# Side-chain changes in a minibinder against a DNA repair methyltransferase

The target is methylated-DNA--[protein]-cysteine S-methyltransferase, a DNA repair protein from Eubacteriales. The site consists mostly of loops, including the N-terminal stretch, with contributions from strands and helices.

Target sequence: MISNYFDKNKTYYIHHFETPFGEMTAAADDDALVYLHFGHQNIFGSKKEINHIIDKTLKQLNEYFNGERKEFDIPLKVKAKEFQNMALEEIKNIKYGETCTYGEIAEKLGNKTYSRGVGATCRGNTIAIIIPCHRVVMLNEKGYYNYSGGNEVKKSLLELEEKYANN

Starting binder, 86 residues: MLTEDEEIRRRLIKAVIRQMKEWGVKTEEQAEEFANQAAAFLQFGGVPDEEDLDVDEDELMDYLRNIDADEFKKELLEEYKKILNQ

In silico complex, binder last:
């Protein structure tokens, strides 16, 4: 669980903050952002402190929520296995205001049968918004996208991006 | 005899206990802090990366979607406190 996401030999800085879409948690080492997600999370042994990575992240997130920023310039470190890293790289290529299906990402990775693995990668994404898993959607059986998956925040993020996509 | 859900829970608890040891959890206070984080990450919906789980991915995800995080944490702490007292 914790070791899937964080290195026990590293010290992390952690900060909790409010956004228009709810509380978020950001964590970083000295060089990169390692965690950004909705909710109040802690990392065993972390320091409650805003370092320069978290500060930059907070500024860029504020611009994003105001519709002023469409791309992020934040160094990231993600602890994941080879498949998850490959999937996250493809997901990073989804542009602001656009979406892809899980099957489309899986096909880019070599096989549509990988769509379950893509879904698992999105559920385990530790860098919300900046790695845009909210842009990966289900095509329901009626042939249109739905935003199901029990994530009202995901729907709100897509609505924000749709609002500002032509600005 | 364990049900399928009880077997999944048992394997998850075992994996988290191994992580507690690796992260240097030595006191009951530290165990409680780590258990709170482990329970929170289960509700986050992340896929466990432990090879020892040996659980079908669909069954694991179904279990995690329906998990009682408080009960999981309680059982986890009971098991780890036994280890700390040995």
């Amino acid at each position: 669980m914790i070791s899937n996401y964080f290195d026990k030999n590293k010290t992390y800085y952690i900060h909790h903050f409010e956004t228009p879409f709810g509380e978020m948690t950001a964590a970083a080492d000295d060089d990169a952002l390692v965690y950004l997600h909705f909710g109040h999370q802690n990392i065993f042994g972390s320091k409650k402190e805003i370092n320069h990575i978290i500060d930059k992240t907070l500024k860029q997130l504020n611009e994003y929520f105001n519709g002023e920023r469409k791309e992020f310039d934040i160094p990231l470190k993600v602890k994941a296995k080879e498949f998850q890293n490959m999937a996250l790289e493809e997901i990073k290529n989804i542009k602001y205001g656009e979406t892809c299906t899980y099957g489309e990402i899986a096909e880019k990775l070599g096989n549509k049968t990988y769509s379950r693995g893509v879904g698992a990668t999105c559920r385990g994404n530790t860098i919300a918004i900046i790695i845009p898993c909210h842009r990966v959607v289900m095509l329901n059986e009626k042939g249109y996208y739905n935003y199901s998956g029990g994530n009202e925040v995901k729907k709100s993020l897509l609505e924000l991006e749709e609002k500002y996509a032509n600005n | 005899m364990l049900t399928e859900d009880e077997e999944i829970r048992r394997r998850l608890i075992k994996a988290v206990i191994r992580q507690m040891k690796e992260w240097g959890v030595k006191t009951e206070e530290q165990a409680e802090e780590f258990a709170n984080q482990a329970a929170a990450f289960l509700q986050f919906g992340g896929v466990p990366d432990e090879e020892d789980l040996d659980v079908d991915e669909d069954e694991l995800m179904d279990y995690l979607r329906n998990i009682d995080a408080d009960e999981f944490k309680k059982e986890l702490l009971e098991e780890y406190k036994k280890i700390l007292n040995q």

At the start, binder helices 1 and 2 meet the target's N-terminus and its aromatic residues Phe6, Tyr35 and Phe44, while helix 3 lies by the target's Arg116 and Arg123. The binder also begins with a Phe44 of its own.

All structures and effects here are computed rather than measured, resting on a prediction of how well the two proteins fit together. Every change is in the binder, and each mutant is built on and compared with the running best, initially the starting design.

## Gln19Tyr and Gln37Val

Q: What happens when Gln19Tyr in helix 1 accompanies Gln37Val in helix 2?

A: The mutant ranks far lower. Gln19 originally hydrogen-bonds to the backbone of target Met1, Ile2 and Ser3, and Gln37 to that of target Phe44. Removing these amides may cost the bonds, but the mutant cannot be placed reliably, and neither change can be blamed alone.

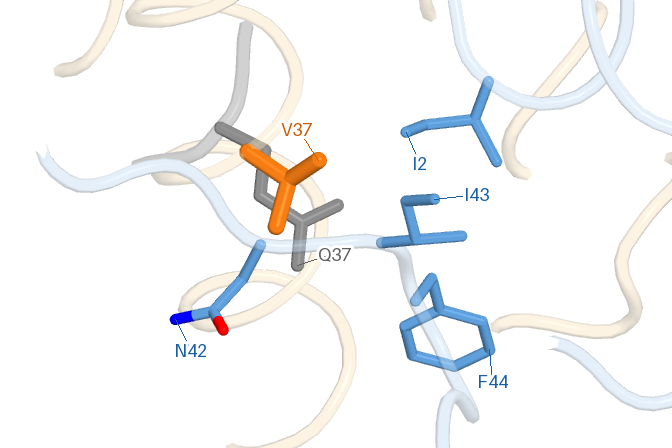
Gln37Val near target Ile2, Asn42, Ile43 and Phe44, with the old side chain gray, the new one orange and target residues blue. These views use one predicted model apiece and draw its polar contacts as dashes; the description keeps to bonds found in a majority of the models.

## Val47Tyr

Q: How does the loop after helix 2 respond to Val47Tyr?

A: The predicted effect is negative. Valine only grazes target Asn4, and the tyrosine mutant's position is uncertain. The ring may be too bulky, though the contacts do not show why it ranks lower.

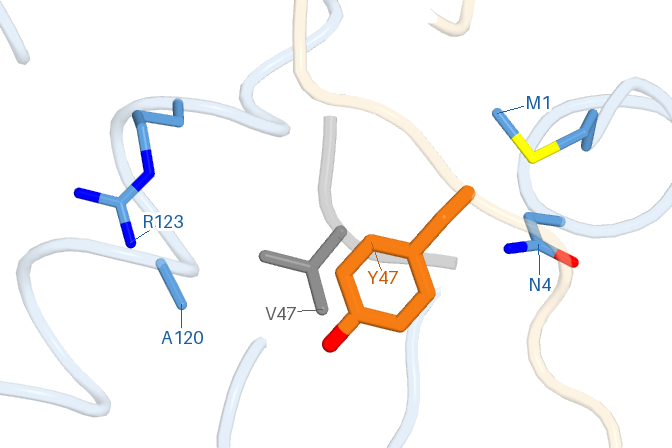
Val47Tyr overlaid on the earlier pose, with target Met1, Asn4, Ala120 and Arg123.

## Trp23Gln and Phe41Val

Q: What follows from Trp23Gln in helix 1 with Phe41Val in helix 2?

A: The pair is predicted to be severely damaging. Trp23 rests against target Ile2, Phe6, Asp7, Lys8 and Phe44, and Phe41 against target Ile2, Tyr5, Phe6 and Tyr35. No dependable complex emerges, plausibly because smaller side chains cannot cover this largely hydrophobic surface.

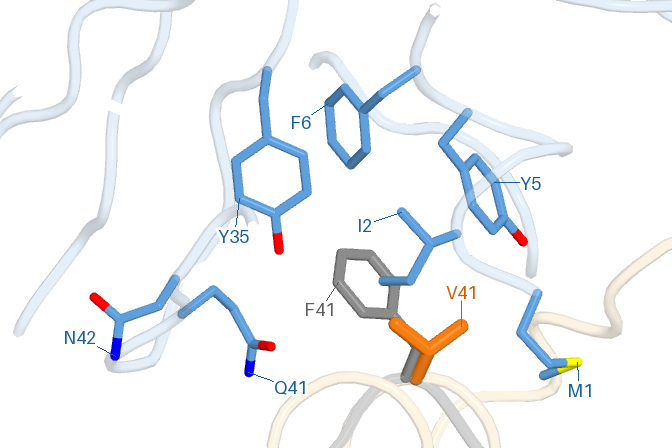
Phe41Val overlaid on the earlier pose, with target residues including Ile2, Tyr5, Phe6 and Tyr35.

## Glu22Ser and Gly46Ile

Q: Where does Glu22Ser in helix 1, combined with the loop change Gly46Ile, rank?

A: It ranks higher and becomes the running best. Ser22 hydrogen-bonds to target Lys8, which glutamate only brushes, and Ile46 brings a hydrophobic side chain against target Tyr5, where glycine offers little. The binder also shifts: its Glu50 gains a salt bridge to target Lys81, while its Gln19 loses bonds to target Ile2 and Ser3. This mutant alone cannot divide the credit.

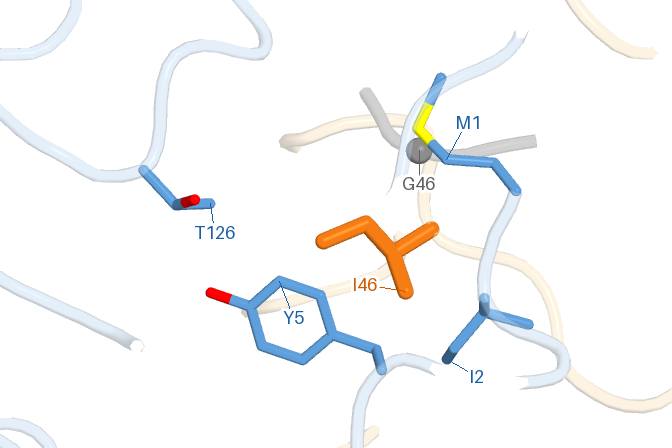
Gly46Ile with the old binder overlaid on the new pose, beside target Met1, Ile2, Tyr5 and Thr126.

## Phe34Leu and Arg65Trp

Q: What about Phe34Leu in helix 2 with Arg65Trp in helix 3?

A: The modelled interaction gets much weaker. Before the changes, Phe34 contacts target Phe44, and Arg65 sits near the like charges of target Arg116 and Arg123. Losing the ring at 34 or adding bulk at 65 may outweigh any relief of repulsion, but the new arrangement is too uncertain to tell.

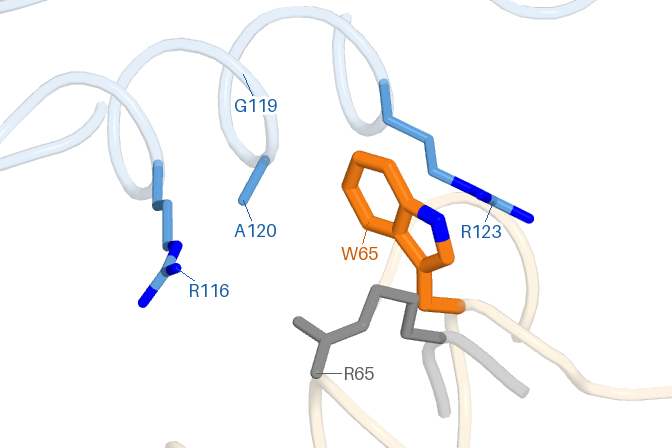
Arg65Trp beside target Arg116, Gly119, Ala120 and Arg123.

## Phe34Val

Q: What does Phe34Val do by itself?

A: This mutant is predicted to bind far more weakly. It has no well-defined placement, and short, branched valine probably cannot reproduce the ring's contact with target Phe44. Valine also suits helices less well.

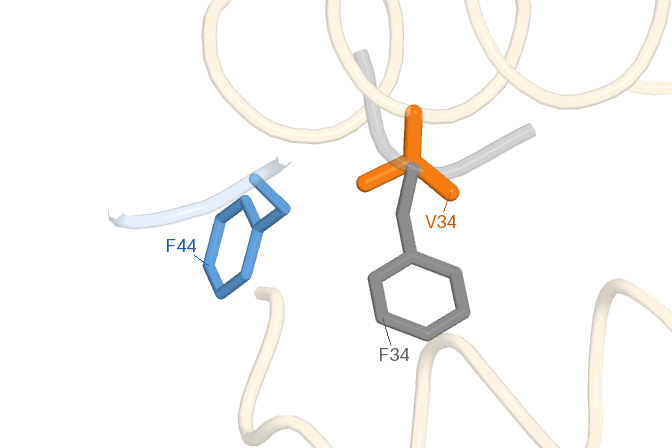
Phe34Val beside target Phe44.

## Val25Met and Ile46Leu

Q: How do the loop changes Val25Met and Ile46Leu fare?

A: Together they rank far lower. Met25 keeps valine's contact with target Phe44, and Leu46 adds target Met1 and Thr126 to Tyr5. Elsewhere some contacts form, while binder Ser22 and Glu57 lose their links to target Lys8 and Lys81, respectively. This mixed picture does not explain so large a drop.

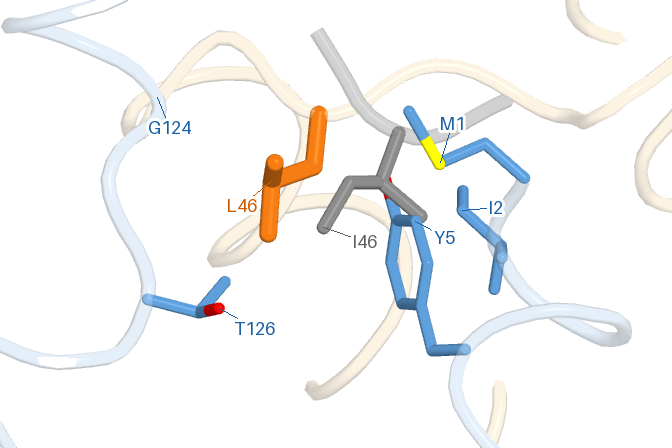
Ile46Leu among target Met1, Ile2, Tyr5, Gly124 and Thr126.

## Phe41Tyr and Pro48Gly

Q: What is the effect of Phe41Tyr with the loop change Pro48Gly?

A: The predicted effect is strongly negative. Phe41 nestles among target Tyr5, Phe6, Tyr35 and Gln41, whereas Pro48 has no consistent partner. A hydroxyl may fit poorly there, or glycine may loosen the loop; no trustworthy structure is available to decide.

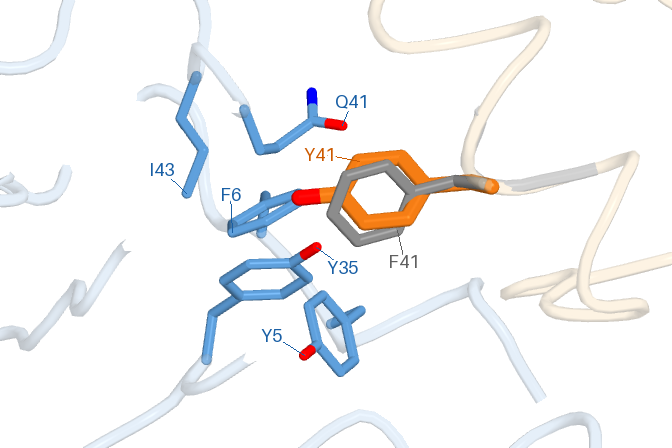
Phe41Tyr overlaid on the earlier pose, with target Tyr5, Phe6, Tyr35, Gln41 and Ile43.

## Phe41Gln and Phe44Leu

Q: And if helix 2 takes Phe41Gln and Phe44Leu?

A: Predicted binding is much weaker. Binder Phe44 lies against target Tyr35, His37, Gly124 and Thr126, sharing Tyr35 with binder Phe41. With both replaced, the prediction settles on no clear complex, perhaps because packing around that tyrosine is lost.

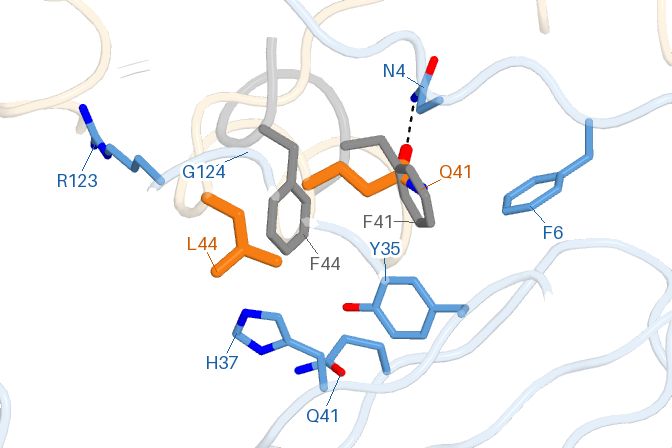
Phe44Leu and Phe41Gln with target residues including Phe6, Tyr35, His37 and Gly124.

## Arg65Glu

Q: What does the charge reversal Arg65Glu do?

A: The modelled interaction gets stronger, and Glu65 joins the running best. Where arginine faces the positive charges of target Arg116 and Arg123, glutamate forms salt bridges with them. Binder Asp62 also pairs with Arg116. Turning repulsion into attraction is the likely explanation.

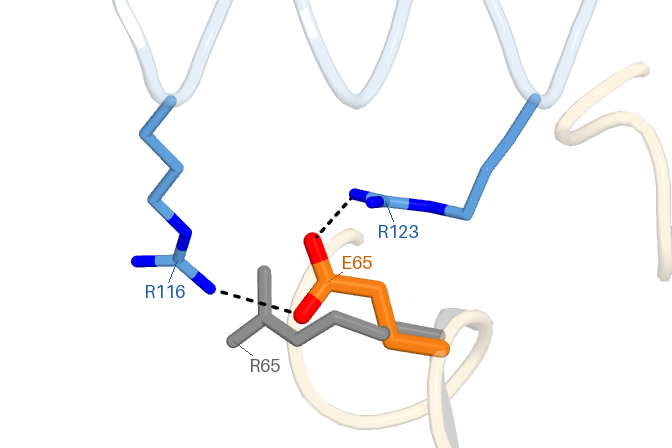
Arg65Glu beside target Arg116 and Arg123.

## Ser22Glu

Q: What happens when Ser22Glu restores the starting residue?

A: The change is predicted to be tolerated, ranking about the same, and the running best keeps Ser22. Glutamate gives up the hydrogen bond to target Lys8 at no evident cost. This points to Gly46Ile as the source of the earlier paired gain.

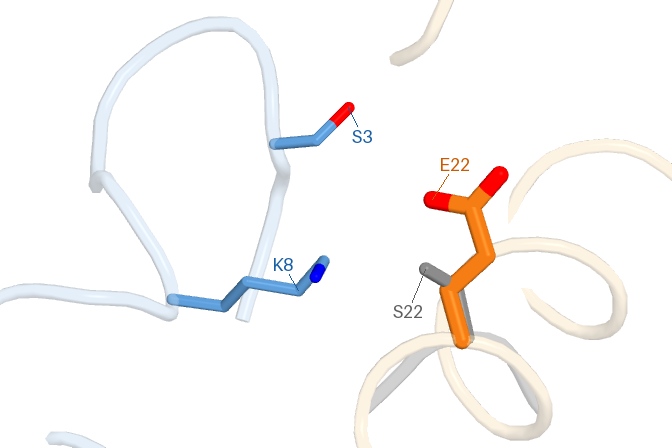
Ser22Glu beside target Ser3 and Lys8.

## Pro48Gln and Asp62Trp

Q: How does Pro48Gln combine with Asp62Trp in helix 3?

A: The mutant ranks lower. Unlike proline, Gln48 engages the target, touching Asn4 and hydrogen-bonding to the Tyr5 backbone. Trp62, however, only skims target Arg116, and losing aspartate's salt bridge there may outweigh the new loop contacts.

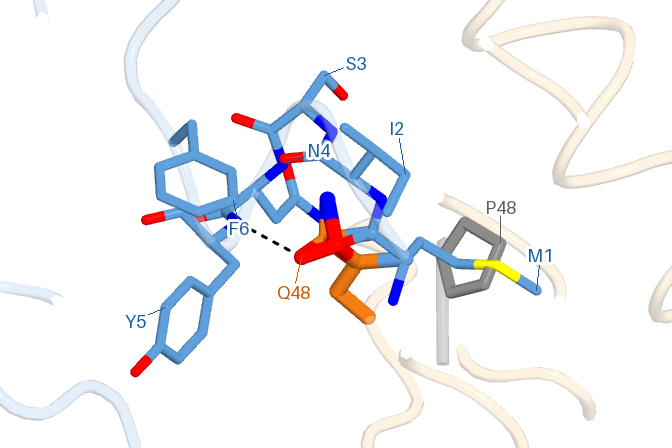
Pro48Gln beside target Met1 through Phe6.

## Trp23Glu and Ile46Leu

Q: What comes of pairing Trp23Glu with Ile46Leu?

A: The combination is predicted to be highly damaging. It replaces the ring that spans target Phe6, Asp7, Lys8 and Phe44 with a small acid, and reshapes the side chain touching target Tyr5. Either could matter, and the new contacts cannot be read with confidence.

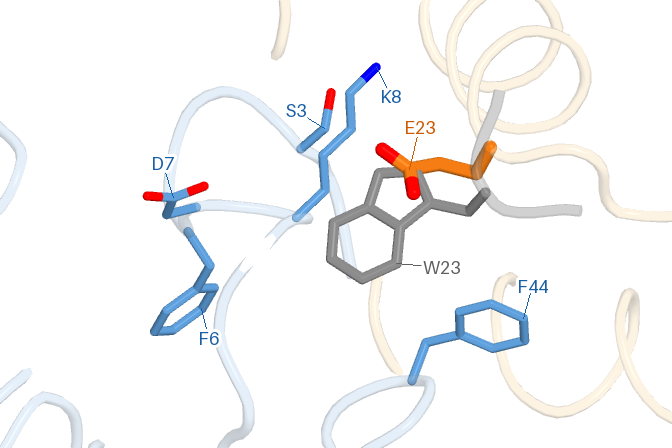
Trp23Glu among target Ser3, Phe6, Asp7, Lys8 and Phe44.

## Trp23Gln

Q: How does Trp23Gln fare alone?

A: It ranks far lower, with no reliable docking. Glutamine is uncharged, so the likeliest cause is the loss of tryptophan's broad ring against target Phe6 and Phe44. That reading fits the other mutants at this position too.

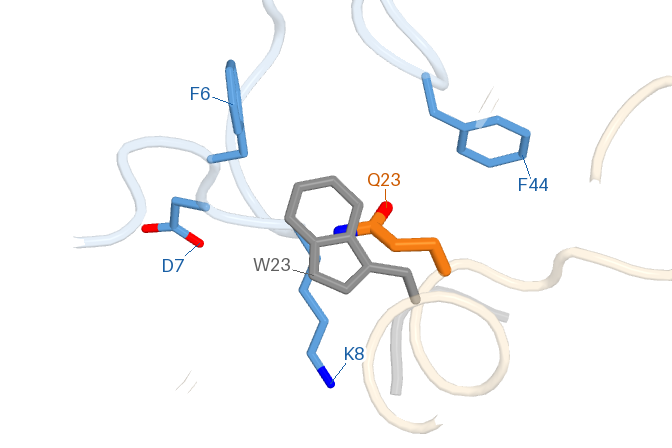
Trp23Gln among target Phe6, Asp7, Lys8 and Phe44.

## Gln30Glu and Phe44Arg

Q: What if helix 2 takes Gln30Glu and Phe44Arg?

A: The mutant is predicted to bind more tightly and becomes the running best. Glu30 touches target Phe44, as glutamine does. Where the binder's phenylalanine only packs, Arg44 hydrogen-bonds to target Tyr35, His37 and the Asn125 backbone, and its own backbone bonds to that of target Gly124. These polar partners seem to suit arginine, although its share is not isolated from that of Glu30.

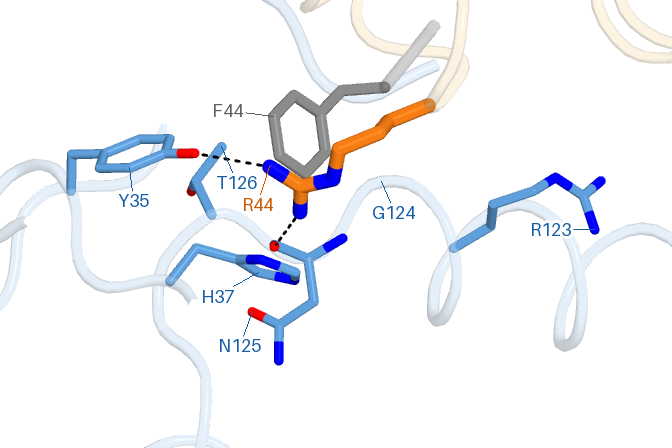
Phe44Arg with target Tyr35, His37 and Arg123 through Thr126.

## Gln37Glu and Met61Ala

Q: Where do Gln37Glu in helix 2 and Met61Ala in helix 3 leave the design?

A: The modelled interaction gets far weaker. Glu37 keeps the hydrogen bond to the target Phe44 backbone and widens its contacts, but Ala61 loses methionine's hold on target Met1, Arg116 and Ala120. Binder Phe41 and Ile46 also leave target Asn4. Lost packing is a plausible cause, though the new charge may contribute.

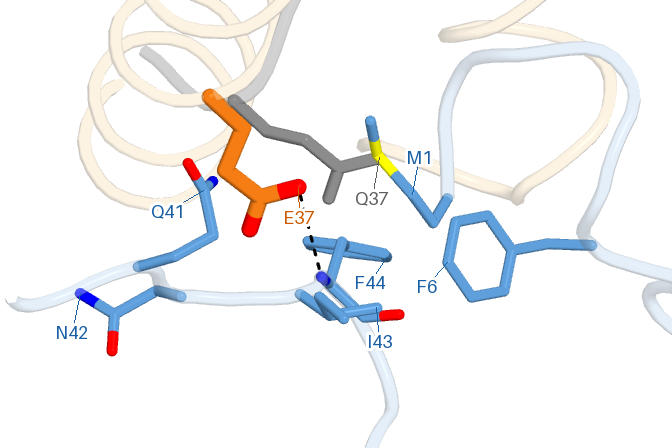
Gln37Glu with target Met1, Phe6 and Gln41 through Phe44.

## Arg44Tyr

Q: What does Arg44Tyr do?

A: Its predicted effect is strongly negative. Tyrosine keeps the hydrogen bonds to target Tyr35 and Gly124 but lacks those to His37 and Asn125. The binder shifts, and its Phe41 and Ile46 lose contact with target Asn4. A rigid ring apparently cannot match arginine's flexible reach and hydrogen-bond donors.

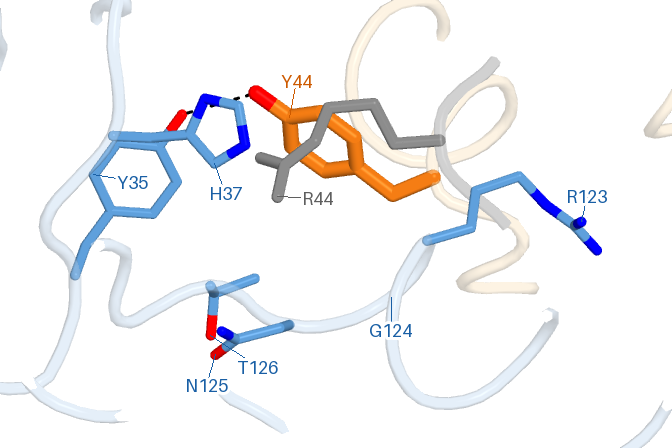
Arg44Tyr with target Tyr35, His37 and Arg123 through Thr126.

## The overall best and what the target wants

The overall best carries Glu22Ser, Gln30Glu, Phe44Arg, Gly46Ile and Arg65Glu. It ranks far higher than the start, and its interface is confidently predicted.

Final sequence: MLTEDEEIRRRLIKAVIRQMKSWGVKTEEEAEEFANQAAAFLQRGIVPDEEDLDVDEDELMDYLENIDADEFKKELLEEYKKILNQ

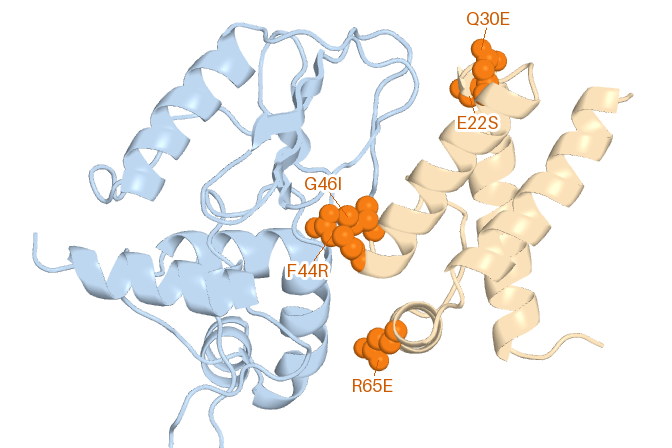
The whole final complex, with the target pale blue, the binder pale orange and side chains that differ from the start as orange spheres.

The predictions favor large aromatic side chains over the target's Phe6 and Phe44. Single changes support binder Trp23 and Phe34, while support for Phe41 comes only from paired changes. Beside target Tyr35, His37 and Asn125, they prefer arginine at binder position 44, probably for its hydrogen bonds. They also favor isoleucine in the loop at 46, which ends up against target Ser3, Asn4, Gly124 and Thr126.

On helix 3, the predictions favor acids facing target Arg116, clearly at position 65 and more tentatively at 62. Binder Gln37 and Met61 appear worth keeping, though neither is tested alone, and position 22 accepts serine or glutamate.

They argue against shrinking the aromatic anchors, placing tyrosine at binder position 44 or 47, and setting a positive charge at 65 opposite the target's arginines. Even conservative changes deserve caution, since Ile46Leu and Phe41Tyr appear only in mutants that rank far lower.